Researcher: The target is Dnd system-associated protein 4 from Cyanobacteriota, possibly one domain of it: MALARVQISEDKAELVKALRDAEDGTGPFQTYADVLAFAGMLGISRSKRSPLGKFSRKDPDPVPQDQFRQTGALISLGAAISEEDLRVLLPTEECDAIRVQIFQEFVNGGLEILQTELQGVVDYSEQILLMLKAEREKENLGVEEFDLSRFL

The starting design is a 63-residue minibinder: MTKEEKKKEFDKHRKEIEKLLDLPVEYLLNEDQDEEEYEKVNKKVLKKFKKFVKGFLRIYVEN

How does it sit?

Modeller: Every structure and effect on binding here is computed, not measured. The binder lays two helices against the target. The first runs past target Gln70, Ala73, Leu77 and Leu89. The second begins with polar contacts to target Glu84 through Arg87, then sets hydrophobic side chains against target Ile81, Leu77 and Met41. The binder's tail reaches target Phe38 and Leu132.

Researcher: Call the best design at each point the parent. What does the substitution N42L do to binding?

Modeller: Predicted binding is about unchanged, so the parent stays. In helix 2, binder Asn42 hydrogen-bonds to the backbone of target Glu84 and Leu86. Leucine instead rests against those residues and target Asp85, while binder Glu35 loses its salt bridge to target Arg87. Added packing may offset the polar losses.

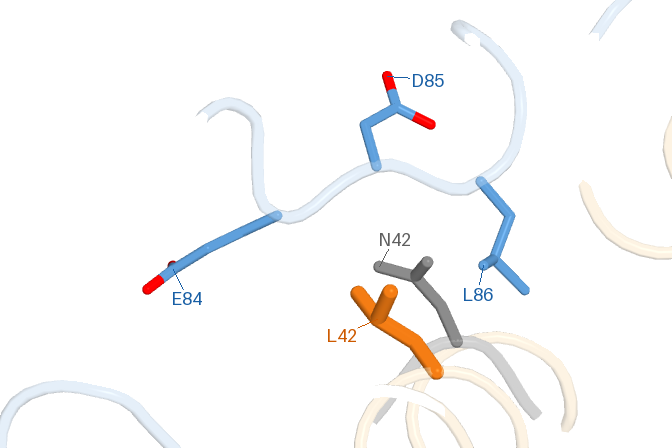
N42L beside target Glu84, Asp85 and Leu86, with the old side chain gray, the new one orange and target residues blue. Only one of the repeated predictions is pictured each time, with dashes for its possible hydrogen bonds; a bond that most other predictions lack is treated as absent in the text.

Researcher: Would H13Y bind more weakly than the parent, or more strongly?

Modeller: Probably neither; the predictions are roughly equal, and it is not kept. Neither histidine nor tyrosine makes a lasting target contact from this helix 1 position.

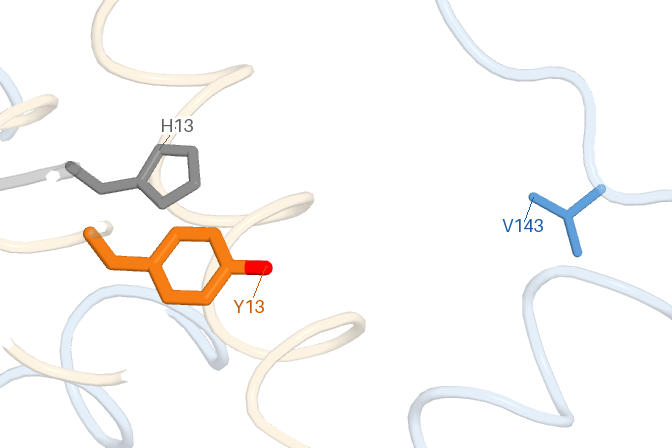
H13Y with target Val143.

Researcher: Your verdict on R58L: tighter, looser or the same?

Modeller: The same, as modelled, so arginine stays. Binder Arg58, late in helix 2, grazes target Arg136 and Glu139. Leucine settles against that arginine, and binder Leu57 picks up target Leu42 and Leu132, but the extra contact brings no evident benefit.

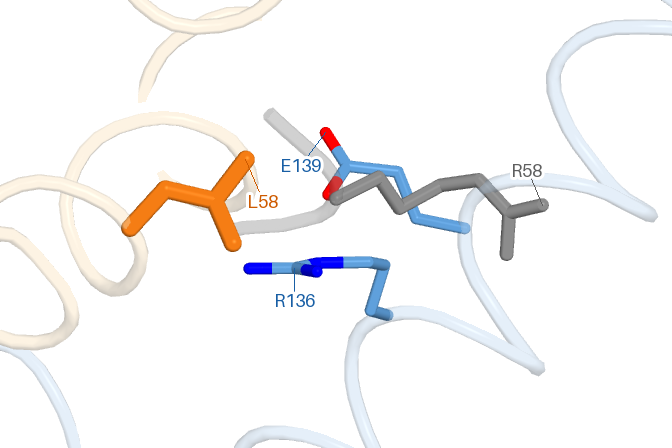
R58L near target Arg136 and Glu139, with the old binder laid onto the new pose.

Researcher: Is the I17A candidate worth pursuing?

Modeller: Yes, it is predicted to bind better and becomes the parent. Binder Ile17 in helix 1 lies against target Leu77, whereas alanine only brushes target Ala73. Meanwhile binder Phe56 gains target Leu74. A smaller side chain may let the surrounding surfaces fit together better.

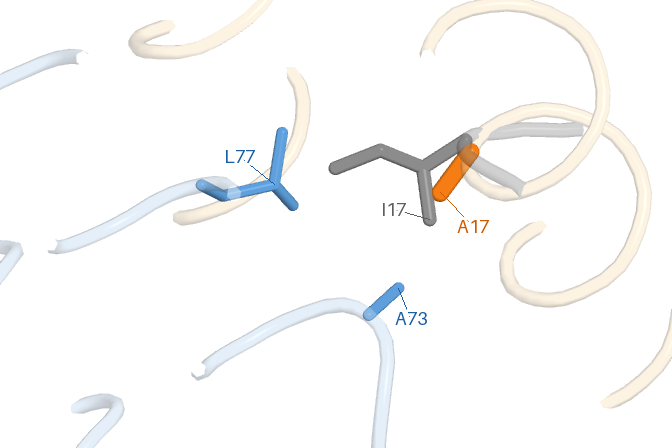
I17A with target Ala73 and Leu77.

Researcher: Is binding preserved, improved or reduced by F56M?

Modeller: Preserved in the prediction, and the parent stands. Binder Phe56 in helix 2 contacts target Met41 and Leu74. Methionine keeps both and adds target Thr71, so a flexible hydrophobic chain seems able to replace the ring.

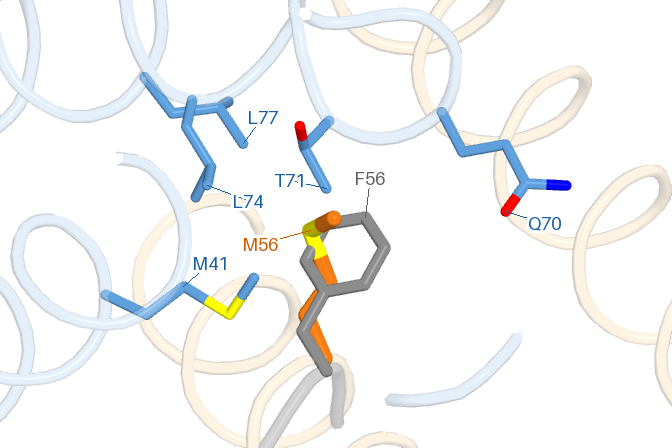
F56M among target Met41, Thr71, Leu74 and Leu77.

Researcher: Would swapping the parent for V25I with L29I improve the design?

Modeller: No, that is a predicted setback. Binder Val25 and Leu29, late in helix 1, skim the target's Leu89 to Pro91 stretch. The candidate cannot be placed reliably on the target, so contacts offer no explanation, and neither substitution can be blamed alone.

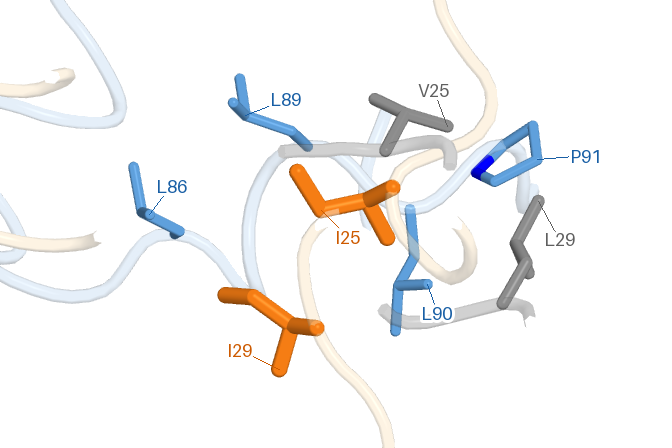
V25I and L29I laid onto the earlier design's pose, near target Leu86, Leu89, Leu90 and Pro91.

Researcher: What consequence does Y38R have?

Modeller: Predicted binding becomes far weaker. Binder Tyr38 in helix 2 hydrogen-bonds to target Asp85 and the backbone of target Leu86 and Arg87, while lying against the latter two. Arginine yields no dependable pose. Losing the ring and hydroxyl plausibly removes an anchor, and a positive charge may sit poorly beside target Arg87.

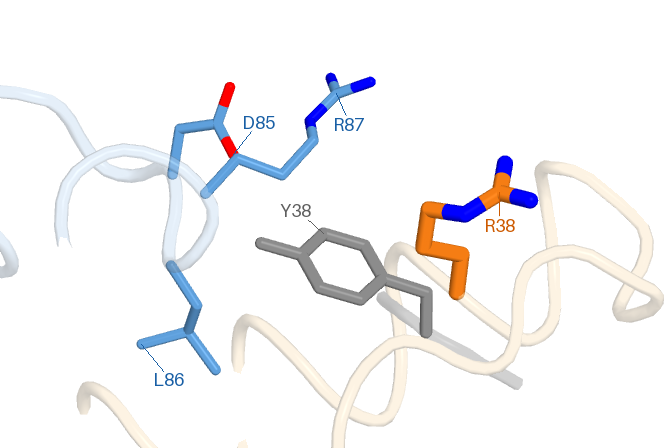
Y38R with target Asp85, Leu86 and Arg87.

Researcher: Would Y38I with F52N bind more weakly or more strongly?

Modeller: More weakly, the prediction suggests, again without a reliable pose. Isoleucine cannot supply the side-chain hydrogen bonds of binder Tyr38. Asparagine replaces binder Phe52, a helix 2 ring that lightly touches target Leu77. Either could contribute, and neither is kept.

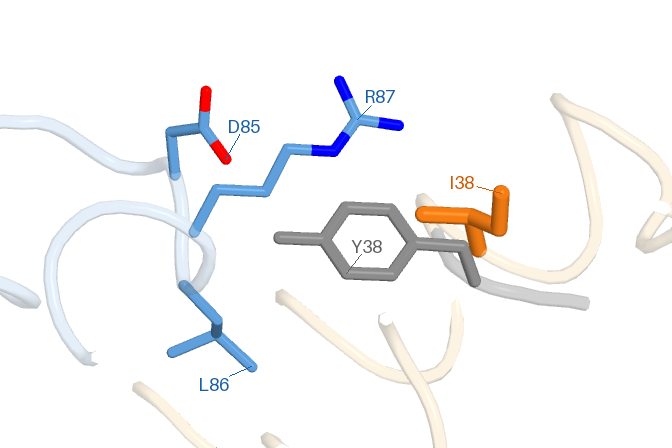
Y38I with target Asp85, Leu86 and Arg87.

Researcher: Tighter, looser or the same for P24A with Q33W?

Modeller: Far tighter, as computed, and both pass into the parent. Binder Pro24 leans on target Leu86, while alanine just reaches target Leu89. In the binder's connecting loop, Gln33 hardly meets target Arg87, but tryptophan packs against it. Binder Leu21 also gains target Leu89, and binder Phe56 gains target Leu77. Alanine may steady helix 1, and an indole suits arginine's flat charged group, but the credit cannot be divided.

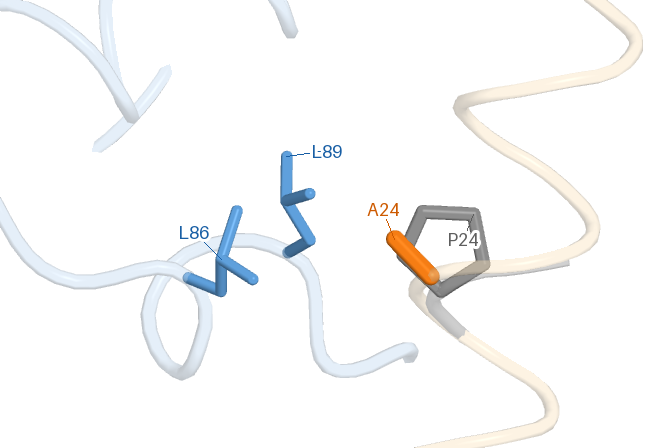
P24A with target Leu86 and Leu89.

Researcher: Is A17L worth taking further?

Modeller: No, it is expected to bind far worse. Binder Ala17 now grazes target Leu77, and leucine presses on both that residue and target Ala73. However, binder Leu21 and Phe56 lose target Leu77, and binder Phe10 loses target Gln70. Since alanine also outranks isoleucine, bulk here probably props the neighbours away from the target.

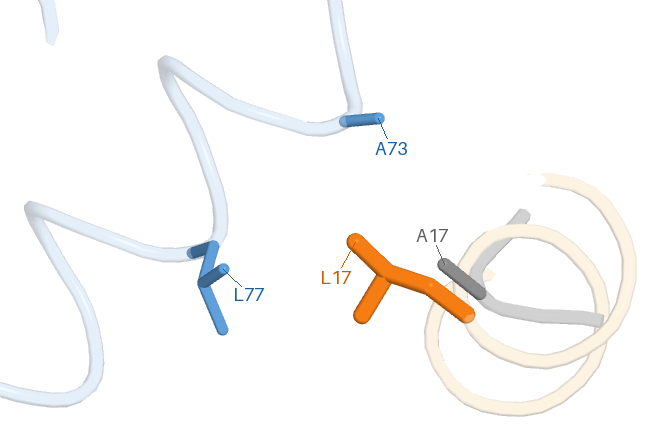
A17L with target Ala73 and Leu77.

Researcher: Does K54L preserve, improve or reduce binding?

Modeller: It preserves predicted binding and is not adopted. Binder Lys54 in helix 2 has only glancing contact with target Ser45 and Glu139. Leucine merely skims the serine, apparently finding little to bury itself against.

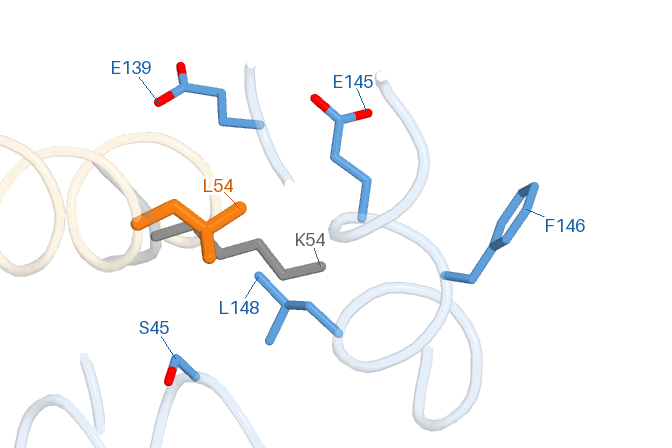
K54L with target residues including Ser45 and Glu139.

Researcher: Would replacing the parent with L57K be an improvement?

Modeller: No, the prediction is a step back. Binder Leu57 in helix 2 sits against target Phe38, Met41 and Glu135. Lysine contacts target Met41 and Ser45 and forms a salt bridge with target Glu139, while binder Phe56 loses target Met41. The charge pair apparently cannot repay the lost hydrophobic packing.

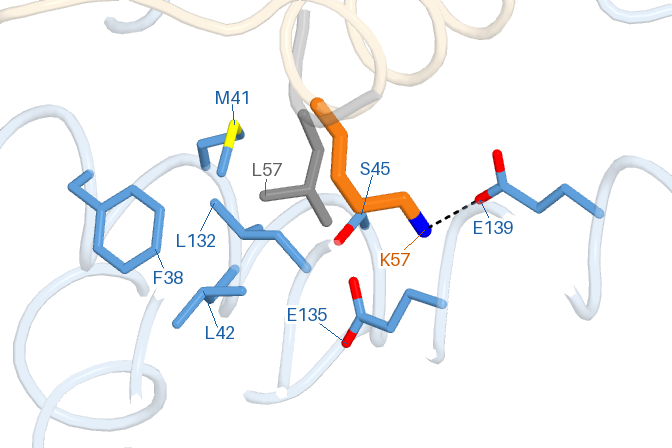
L57K among target Phe38, Met41, Ser45, Glu135 and Glu139.

Researcher: What effect does E16L have on binding?

Modeller: Essentially none is predicted, so glutamate stays. Binder Glu16 in helix 1 has no steady partner on the target. Leucine reaches target Glu145, a charged residue that probably offers it little.

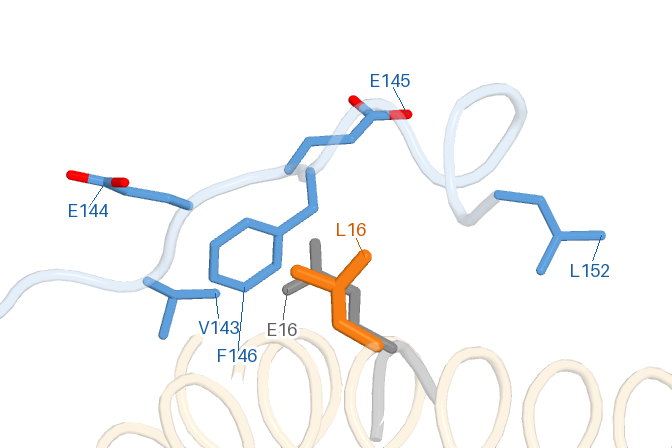
E16L near target Val143, Glu144, Glu145 and Phe146.

Researcher: Would E18V be weaker or stronger than the parent?

Modeller: Most likely weaker, by the prediction. Binder Glu18 in helix 1 scarcely meets target Ala73, and the same goes for valine. Binder Leu29 gains target Pro91, while binder Phe10 loses target Gln70. These contacts explain little, though valine's lower helix propensity might matter.

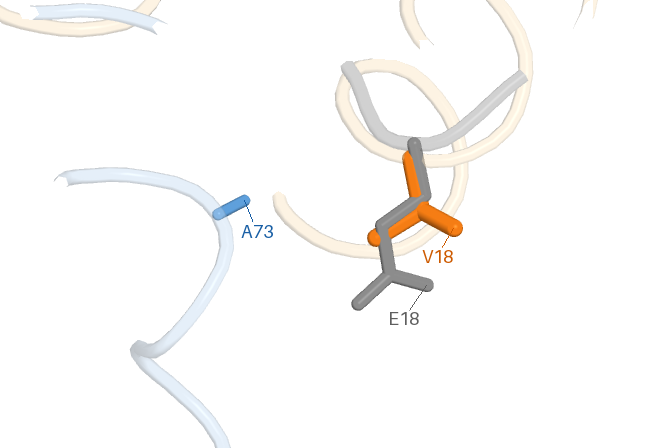
E18V with target Ala73.

Researcher: What is the verdict on F52N alone?

Modeller: Far looser, as modelled. Asparagine actually contacts target Leu77 more than binder Phe52 does, but binder Trp33 loses target Arg87 and binder Phe56 loses target Leu77. The ring may support the binder's own hydrophobic packing, a job for which a small amide is poorly suited.

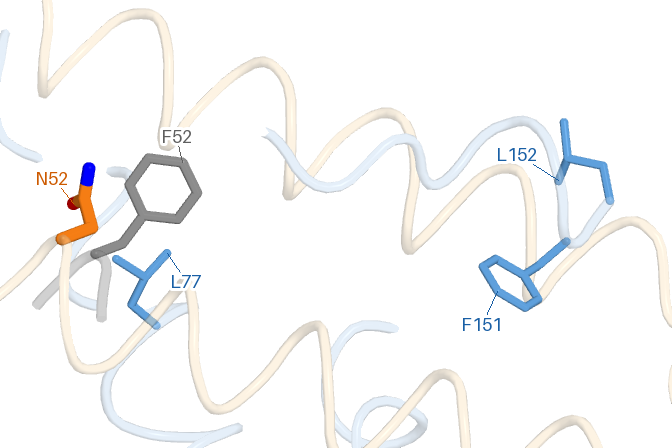
F52N with target Leu77, Phe151 and Leu152.

Researcher: Does E62L merit pursuing?

Modeller: Yes, predicted binding improves, making this candidate the parent. Binder Glu62 in the tail only brushes target Pro28. Leucine nestles among target Pro28, Phe29, Ser125, Ile128 and Leu129, and binder Tyr60 gains target Leu132. This largely nonpolar patch plausibly suits leucine better than a carboxylate.

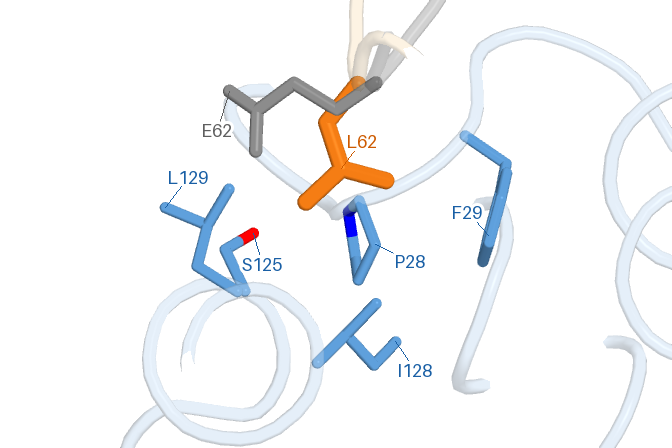
E62L among target Pro28, Phe29, Ser125, Ile128 and Leu129.

Researcher: Following A24E, is binding preserved, improved or reduced?

Modeller: Reduced in the prediction, so alanine stays. Binder Ala24 lightly touches target Leu89, and glutamate is equally marginal against target Leu86. Farther away, binder Arg58 loses target Arg136. A charge beside these leucines may be unfavorable, though the contacts leave the cause uncertain.

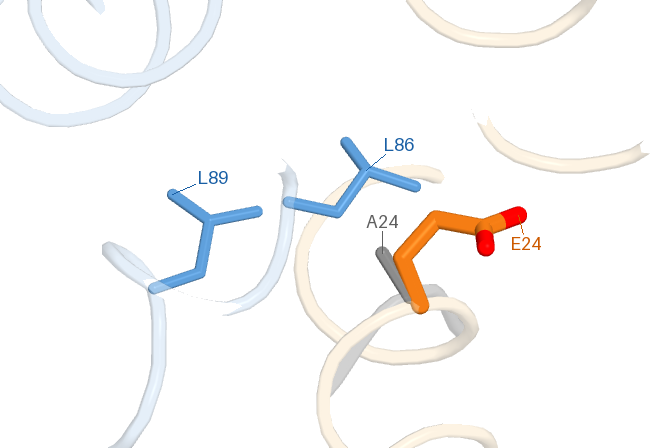
A24E with target Leu86 and Leu89.

Researcher: Would exchanging the parent for Y60T help?

Modeller: No, it is a sideways move in predicted binding and is not kept. Binder Tyr60 in the tail covers target Phe29, Phe38, Met41 and Leu132; threonine retains only target Phe38 and Leu132. Neighbours may compensate: binder Val53 gains target Met41, binder Leu62 gains target Leu132, and binder Asn63 forms a backbone hydrogen bond with target Pro28.

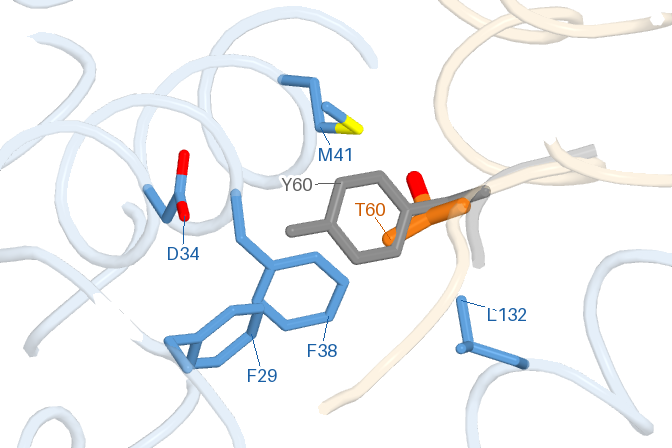
Y60T among target Phe29, Phe38, Met41 and Leu132.

Researcher: How does K48A affect binding?

Modeller: Computed binding is about the same, and the parent stands. Binder Lys48 in helix 2 has no persistent target contact. Alanine meets target Phe146, to no apparent advantage.

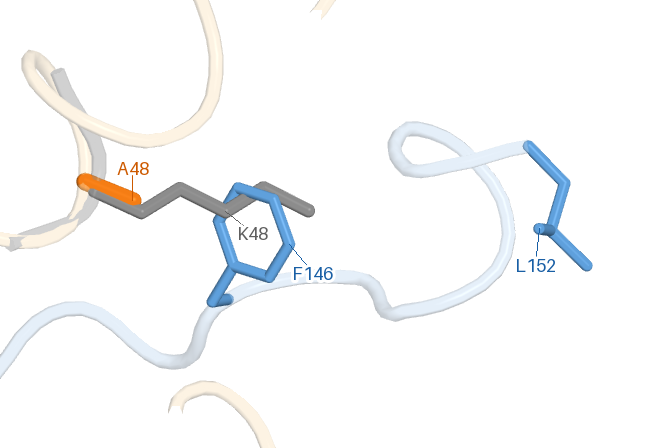
K48A with target Phe146 and Leu152.

Researcher: Which design is best overall?

Modeller: The candidate carrying I17A, P24A, Q33W and E62L, which has a confidently modelled interface and is predicted to bind far better than the start: MTKEEKKKEFDKHRKEAEKLLDLAVEYLLNEDWDEEEYEKVNKKVLKKFKKFVKGFLRIYVLN

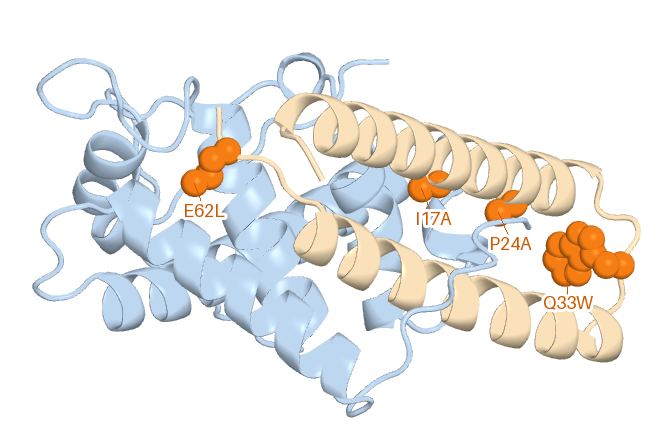
The whole final complex, with the target pale blue, the binder pale orange and side chains that differ from the start as orange spheres.

Researcher: What does this target want from a binder?

Modeller: The predictions favor a long hydrophobic face with a polar anchor. Binder Leu21, Leu28, Phe49, Val53, Phe56 and Leu57 cover the surface around target Met41, Leu77 and Leu86. Binder Tyr38 hydrogen-bonds to target Asp85 through Arg87, and binder Leu62 extends the interface to the patch around target Phe29 and Ile128.

On the binder, they favor a small residue at 17, alanine at 24 together with tryptophan at 33, and phenylalanine at 52 despite its scant target contact. Leucine at 42, methionine at 56 and threonine at 60 are tolerated, while nonpolar or aromatic replacements at 13, 16, 48, 54 and 58 add nothing evident. They argue against bulk at 17, valine at 18, glutamate at 24, paired isoleucines at 25 and 29, arginine at 38, asparagine at 52 and lysine at 57. A new contact is best judged alongside what its neighbours lose.